User: This site poses a mixed problem: a greasy strand lies among many arginines and lysines, so a binder must offer both nonpolar surface and negative charge. The target is a bacterial DUF2493 domain-containing protein, and the binder is a 68-residue miniprotein.
Target sequence: MMRIGVTGSRYPRPNQILDSLRRILIEKGATELHHGDCLGFDAQAHDLAASMGIRTVAHPPQDPRMRAFKDADEIRSPLPYLDRNRNIVAESEYIVAAPDGPERVRSGTWATVRYAKRTRVRGIVLADRTKTDHECVADCVADHPTGHLSY
Starting binder sequence: MSEIARRIRARVERASATPWEYVGDPGGGWDEVVNEVVRAVAEEDPRLARPEDEEAIRRTAREILREQ

Predicted starting complex, target first:
């Protein structure tokens, strides 16, 4: 069994990022793809995994505004963003992260990467240097909670 | 070396203990580790949150990463 979790920007990632994800899913022998059912990378990862016949598991956020509502093979009960992201990491043997900018405090994607490292889950960051102009917080995450960096 | 340097080393070792790959990132993942260490040290001891302290912590963390 190889459960791969994804985290990434709420803005679509370019095809080269998705090509890398496809290669990773094949090379790791992914049996499940876990995602947060958000717009952007989550939705793209879902569609890719589904097209490859990989079982999809959606971990939706309680806030529906950024939710993609993908028709995953399993749909978990909605949770607050932080709890949802932690469950994705806890149920994954490997994480693929696709942020749209450099490491920063108010990035849900980078917060998930940091959490995965602290809980000893291996992974990869697929950075997109061709999209460095995006300055807004673009990750599928609620407002940053006070003191969340103290993990 | 000071107690602060020992704290920095422990955090660098913890933050880099789990192998991760970085594709398309010019810093090769070092910036992510260094930023996490800066934030963790400042959270533990807010007196170390000034810009000059931050820069000293970054330099020390990079030296430790270079040793590994």
């Amino acid at each position: 069994m190889m459960r791969i979790g994804v985290t990434g920007s709420r803005y679509p990632r370019p095809n080269q990022i998705l090509d890398s994800l496809r290669r990773i899913l094949i090379e790791k022998g992914a049996t499940e793809l876990h995602h947060g059912d958000c717009l952007g990378f989550d939705a793209q990862a879902h569609d890719l995994a589904a097209s490859m016949g990989i079982r999809t598991v959606a971990h939706p956020p309680q806030d529906p505004r950024m939710r993609a509502f993908k028709d995953a093979d399993e749909i978990r009960s909605p949770l607050p963003y932080l709890d949802r992201n932690r469950n994705i990491v806890a149920e994954s043997e490997y994480i693929v992260a696709a942020p749209d900018g450099p490491e920063r405090v108010r990035s849900g994607t980078w917060a998930t990467v940091r959490y995965a490292k602290r809980t000893r889950v291996r992974g990869i960051v697929l950075a997109d240097r061709t999209k460095t102009d995006h300055e807004c917080v673009a990750d599928c995450v609620a407002d940053h909670p006070t003191g969340h960096l103290s993990y | 070396m000071s107690e602060i340097a020992r704290r920095i080393r422990a955090r660098v070792e913890r933050a880099s203990a789990t192998p991760w790959e970085y594709v398309g990132d010019p810093g090769g993942g070092w910036d992510e580790v260094v930023n996490e260490v800066v934030r963790a040290v400042a959270e533990e001891d807010p007196r170390l949150a000034r810009p000059e302290d931050e820069e000293a912590i970054r330099r020390t963390a990079r030296e430790i990463l270079r040793e590994q």
How does the starting binder meet that problem?

Expert: First, a caution: the structures are computed, and so are the binding effects, which are believable but unmeasured. In the model, binder Trp20 packs among target Ile95, Val113 and Val125, while the strand around it, binder residues 20 to 23, pairs with target residues 121 to 127. Binder helix 2 supplies acids: Glu32 forms a salt bridge with target Lys117, and Glu36 one with target Arg118.

User: What does Glu54Arg do, in binder helix 3?

Expert: Glu54Arg is predicted to be deleterious, so the starting binder remains the best design so far. Glu54 has no steady target contact, and the variant's pose is too uncertain to compare. A plausible reason is charge: another arginine suits a basic target poorly.

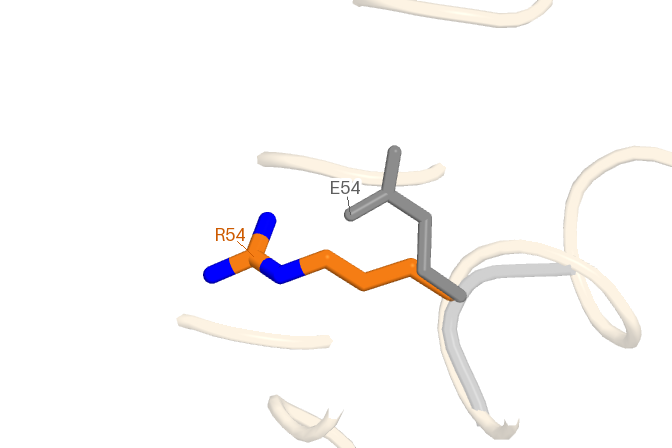
Glu54Arg in the binder, with the old side chain gray and the new one orange; target residues would be blue, but none is close enough to be drawn. Only one of the repeated predictions is pictured each time, with dashes for its possible hydrogen bonds; the text counts only contacts that most of the models share.

User: Next is Asp25Thr/Arg39His/Ala40Asn, one change in a loop and two in helix 2. How does it fare?

Expert: This variant is superior by the score, and all three changes are carried forward. Binder Arg39 pairs with target Glu103 but sits near target Arg114, a like charge. His39 keeps a hydrogen bond to Glu103 and packs on Arg104 and Arg114 too. Thr25 and Asn40 make only marginal contacts, and Glu32 loses its salt bridge with Lys117. Easing the repulsion at position 39 may help, but the three changes are not separated.

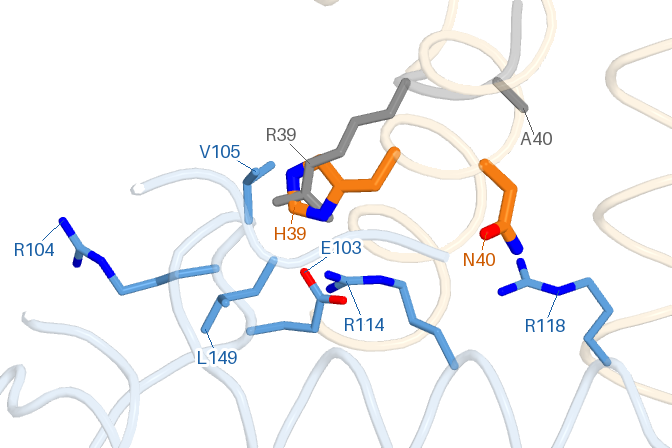
Arg39His and Ala40Asn in the binder, near target Glu103, Arg104, Val105, Arg114 and Arg118.

User: On that design, what about Asn35Val in helix 2?

Expert: Predicted affinity decreases, and Asn35 stays. Both side chains pack on target Glu103, but with Val35 the neighbouring His39 loses its contacts with Glu103, and Glu36 no longer packs on target Arg114. Valine probably suits this charged neighbourhood poorly because it has no polar group to offer.

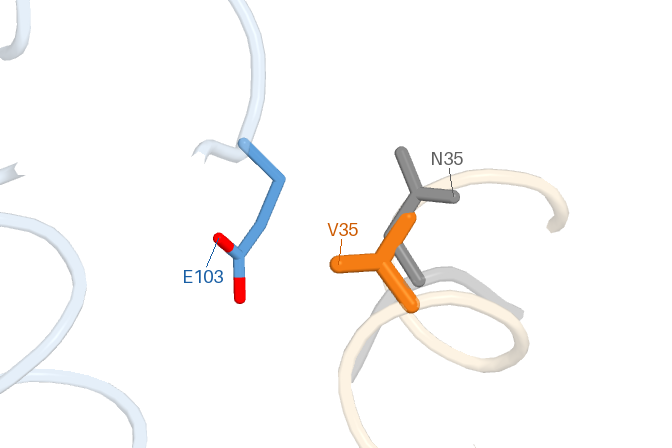
Asn35Val in the binder, beside target Glu103.

User: And Gly28Glu, in the loop before helix 2?

Expert: Gly28Glu is predicted to be strongly deleterious, so Gly28 is kept. The glycine touches nothing on the target steadily, and the variant gives no dependable pose, so contacts cannot show the cause. One possibility is size: this tight loop may have no room for a long side chain, whatever its charge.

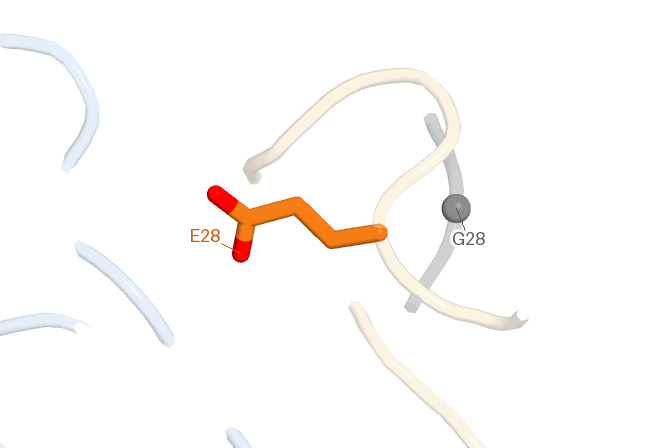
Gly28Glu in the binder loop, where no target residue is close enough to be drawn.

User: Consider Glu21Leu/Tyr22Trp, in the strand that pairs with the target.

Expert: The modelled interaction gets much weaker, and neither change is kept. Glu21 pairs through its backbone with target Gly123 and Val125 and packs on Ile124. Tyr22 packs on target Trp110 and Val125 and hydrogen-bonds to Lys117. The variant has no reliable pose in which to trace these contacts. Tryptophan lacks tyrosine's hydroxyl, which may matter near Lys117, but the pair cannot show which change does the harm.

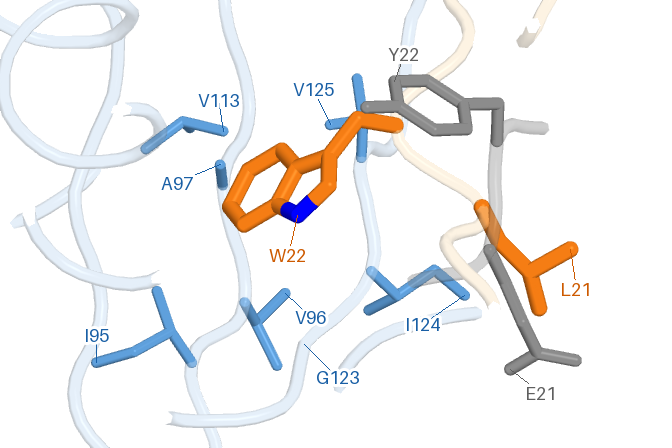
Glu21Leu and Tyr22Trp in the binder strand, near target Ile95, Val113, Gly123, Ile124 and Val125.

User: What if Glu32Gln removes a negative charge from helix 2?

Expert: It is predicted to be neutral, so the best design so far keeps Glu32. Glu32 packs on target Glu103 and Trp110; Gln32 still packs on Trp110 and gains a hydrogen bond to the backbone of Glu103. Elsewhere, binder Glu43 loses a salt bridge with target Arg118. In this pose Glu32 has no salt bridge of its own, which may be why losing its charge costs little.

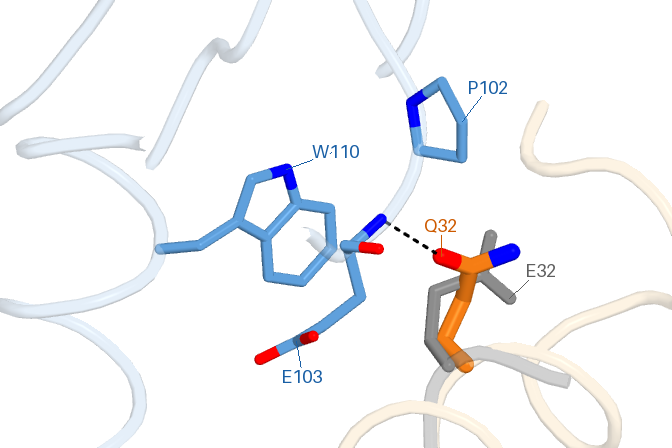
Glu32Gln in the binder, near target Pro102, Glu103 and Trp110.

User: Now Arg14Glu/Thr60Ile, in helices 1 and 3?

Expert: This variant is expected to enhance affinity, and both changes are carried forward. Arg14 sits near target Arg120, like facing like; Glu14 lightly touches Arg118 and Arg120 instead. Position 60 has no steady target contact before or after. Swapping repulsion for attraction at position 14 is the likelier source of the gain, though Thr60Ile is not tested alone.

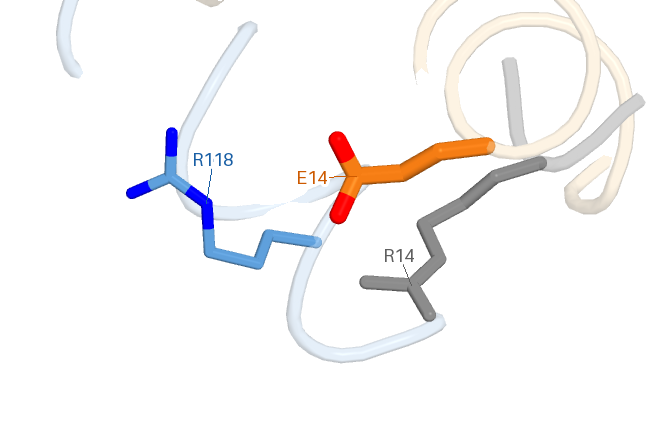
Arg14Glu in the binder, near target Arg118.

User: How about Gly27Asp/Glu32Gln/Asn35Val, spanning the loop and helix 2?

Expert: It is inferior by the score, and none of the three is adopted. Asp27 makes no steady contact, while Gln32 and Val35 pack on the same target residues as their predecessors. The variant even gains hydrogen bonds from Thr18 to the Lys117 backbone and from His39 to Arg114. The contacts therefore don't explain the loss, although Asn35Val is also unfavourable by itself on an earlier design.

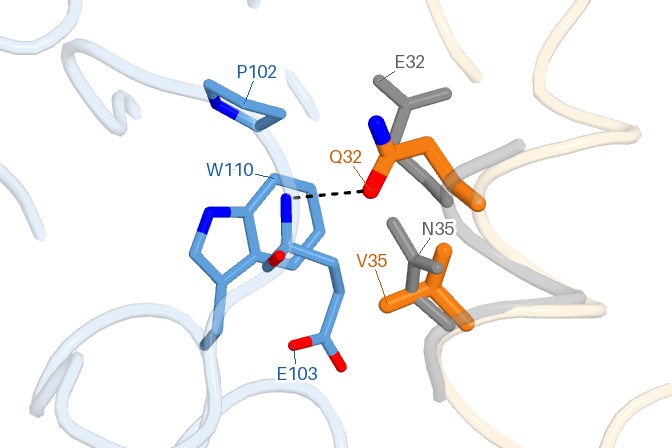
Glu32Gln and Asn35Val in the binder, near target Pro102, Glu103 and Trp110.

User: And Gly28Glu/Glu32Gln?

Expert: Predicted affinity decreases sharply, so Gly28 and Glu32 both stay. Glu28 finds no steady partner on the target. Gln32 keeps its packing on target Trp110 but loses that on Glu103, while Thr18 gains a hydrogen bond to the backbone of Lys117. Earlier, Glu32Gln alone is neutral and Gly28Glu alone is severe, so suspicion falls on the bulkier residue at 28.

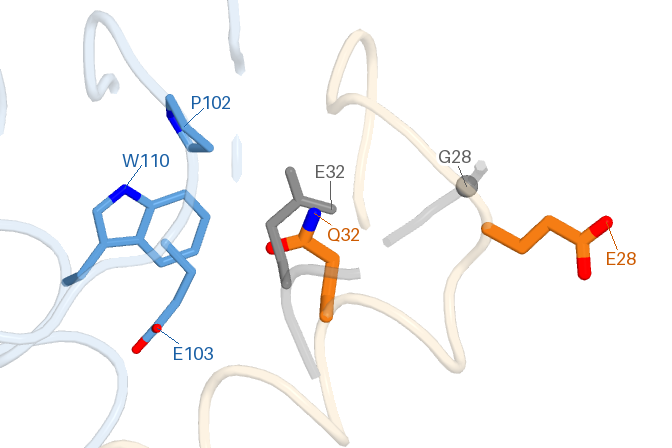
Gly28Glu and Glu32Gln in the binder, near target Pro102, Glu103 and Trp110.

User: Take Glu21Thr/Asn35Glu, one change in the strand and one in helix 2.

Expert: The modelled interaction gets stronger, and both changes join the best design so far. Thr21 keeps the backbone pairing with target Gly123 and Val125 and the packing on Ile124. Glu35 packs on target Arg104 as well as Glu103. The pose shifts: Ala15 and Thr18 gain hydrogen bonds at Lys117, while His39 loses its contacts with Glu103 and Arg104. An acid beside Arg104 is a sensible charge match, but the pair leaves the credit shared.

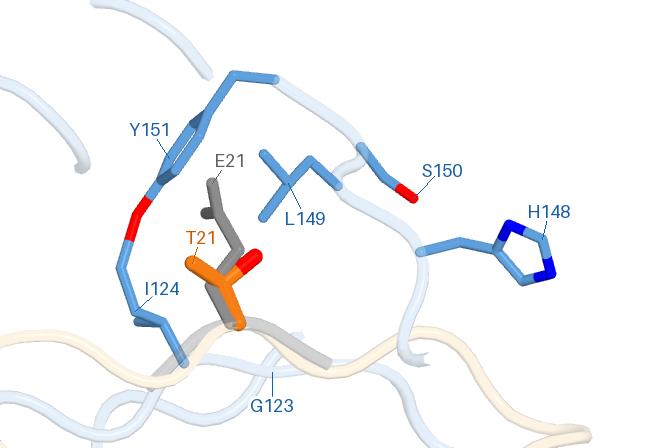
Glu21Thr in the binder strand, near target Gly123, Ile124 and His148 to Tyr151.

User: What follows from Ala15Glu/Trp30Tyr/Glu36Gln, one change in helix 1 and two in helix 2?

Expert: This variant is predicted to be deleterious, and all three changes are dropped. Glu15 gains a salt bridge with target Lys117, but Gln36 gives up the one Glu36 has there, keeping a hydrogen bond. Tyr30, like Trp30, has no steady target contact. Thr18 and Glu32 also lose hydrogen bonds to the target's backbone. Losing the charge at 36 may contribute, but the changes are not separated.

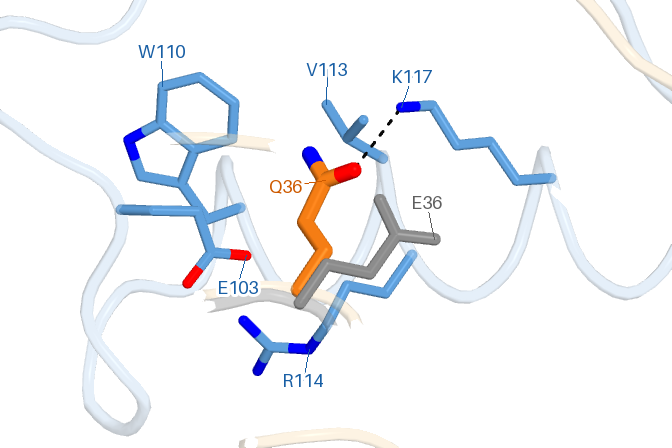
Glu36Gln in the binder, near target Glu103, Trp110, Val113, Arg114 and Lys117.

User: Does Gly29Ala, a single added methyl in the loop, matter?

Expert: It is expected to reduce affinity, so Gly29 remains. Neither residue touches the target steadily. Glu35 gains a salt bridge with target Arg106, while Glu32 loses its packing on Glu103. That mixed exchange doesn't explain the result.

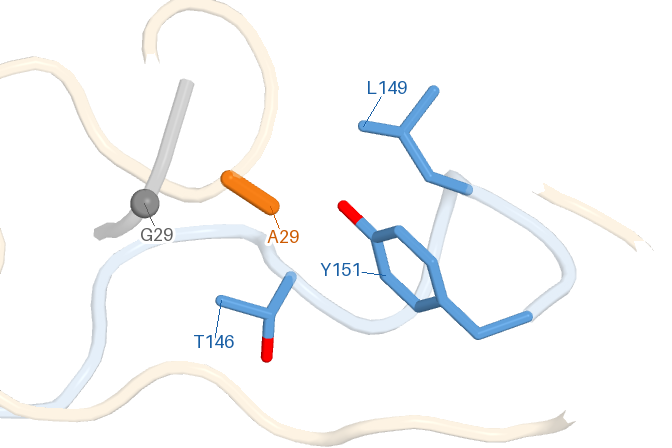
Gly29Ala in the binder loop, with target Thr146, Leu149 and Tyr151 drawn.

User: Then Trp20Ile, at the centre of the strand?

Expert: Trp20Ile is predicted to be strongly deleterious, and Trp20 stays. The tryptophan packs on target Ile95, Val113, Ala116, Lys117 and Val125, among others, and hydrogen-bonds to the backbone of Val121. The variant yields no trustworthy pose. Isoleucine is nonpolar too, but it is smaller and cannot form that hydrogen bond, which probably leaves much of the site unfilled.

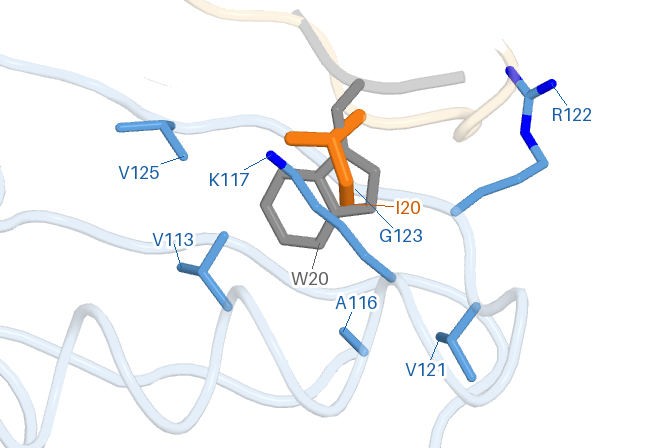
Trp20Ile in the binder, near target Val113, Ala116, Lys117, Val121, Arg122, Gly123 and Val125.

User: What about Pro19Asn/Pro26Ala/Glu35Lys, two loop changes and one in helix 2?

Expert: By the score this variant is far inferior, and nothing is carried forward. Pro19 packs on target Arg122, Pro26 on Arg129, and Glu35 on Glu103 and Arg104. No confident pose shows what replaces those contacts. Lys35 would put a positive charge near Arg104, a likely problem, but the prolines change at the same time and the blame can't be divided.

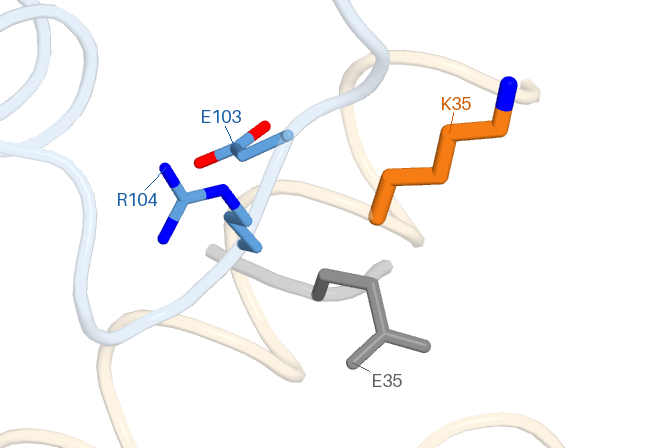
Glu35Lys in the binder, near target Glu103 and Arg104.

User: Glu54Arg comes up once more, now on the updated design. What happens?

Expert: It is predicted to be deleterious here too, and Glu54 is retained. This time there is a pose to read: Arg54 only grazes target Val105, while Glu32 loses its hydrogen bond to the Glu103 backbone and Glu35 its packing on Arg104. Added positive charge near a basic surface remains a reasonable explanation.

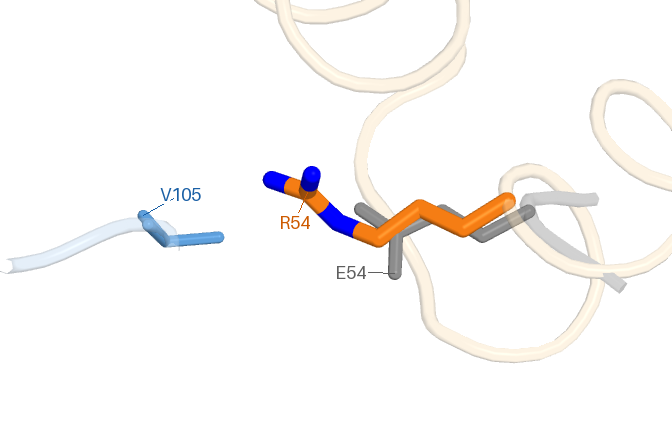
Glu54Arg in the binder, near target Val105.

User: And Trp30Arg, in helix 2?

Expert: Predicted affinity increases, and Arg30 is carried forward. Neither Trp30 nor Arg30 has a steady target contact. The recorded difference lies in the loop, where Pro26 now also packs on target Thr130 and Thr132. How position 30 would bring that about is unclear from the contacts.

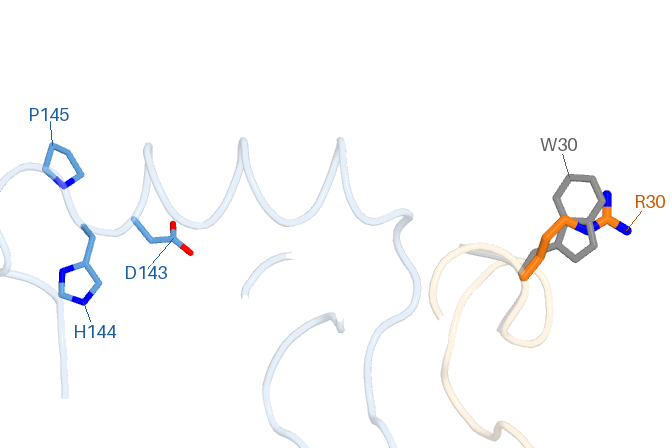
Trp30Arg in the binder, with target Asp143, His144 and Pro145 drawn.

User: On this design, what does Glu32Gln do?

Expert: Here the modelled interaction gets much weaker, so Glu32 stays. Glu32 now forms a salt bridge with target Arg129, despite lying near Asp133. Gln32 gains a hydrogen bond to the Glu103 backbone but loses that salt bridge, and nearby Gly24 and Pro26 lose their contacts with Arg129. The same change is neutral earlier, when Glu32 has no salt bridge, so the lost charge pairing probably matters.

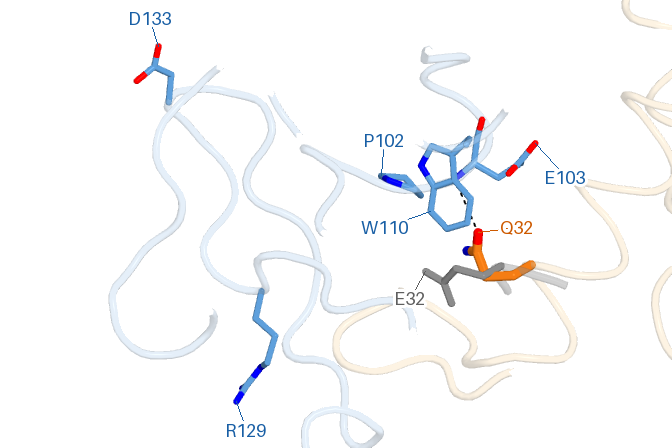
Glu32Gln in the binder, near target Pro102, Glu103, Trp110, Arg129 and Asp133.

User: Which design is the overall best, then?

Expert: It is the one carrying Arg14Glu, Glu21Thr, Asp25Thr, Trp30Arg, Asn35Glu, Arg39His, Ala40Asn and Thr60Ile, and it is predicted to be far superior to the starting binder.
Final binder sequence: MSEIARRIRARVEEASATPWTYVGTPGGGRDEVVEEVVHNVAEEDPRLARPEDEEAIRRIAREILREQ

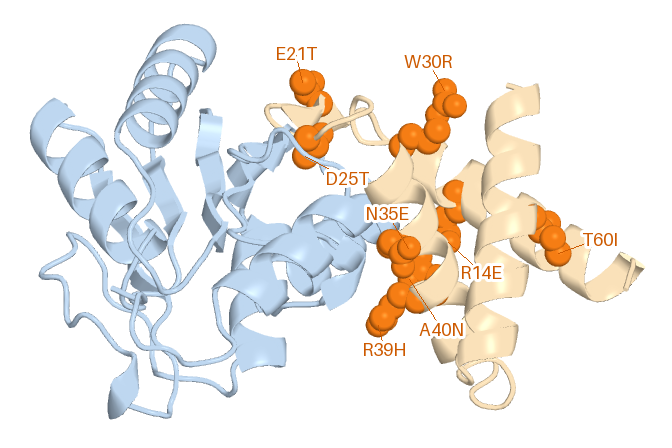
The whole final complex, with the target pale blue, the binder pale orange and the side chains that differ from the start shown as orange spheres.

User: What does this target want from a binder?

Expert: The predictions favor a large aromatic at position 20, able to fill the nonpolar patch and hydrogen-bond to the target's backbone. The strand around it should keep its backbone pairing; Thr21 is compatible with that, and Tyr22 offers both an aromatic ring and a hydroxyl near Lys117.

Helix 2 should present acids to the target's basic residues: Glu32 toward Arg129, Glu35 beside Arg104 and Glu36 toward Lys117. The case is clearest at 32, and only once the salt bridge exists; at 35 and 36 it rests partly on combined changes. Valine at 35 is unfavourable alone. His39 and Glu14 fit the same logic of removing positive charge near arginines, though each arrives with other changes.

What to avoid is added positive charge at 54, and side chains on the loop glycines: glutamate at 28 is costly, and even alanine at 29 is unfavourable. Pro19 and Pro26 both pack on arginines and are reasonable to keep, though neither is tested alone. Arg30 is favoured without a clear contact-based reason, so it is a result to note rather than a rule to generalise.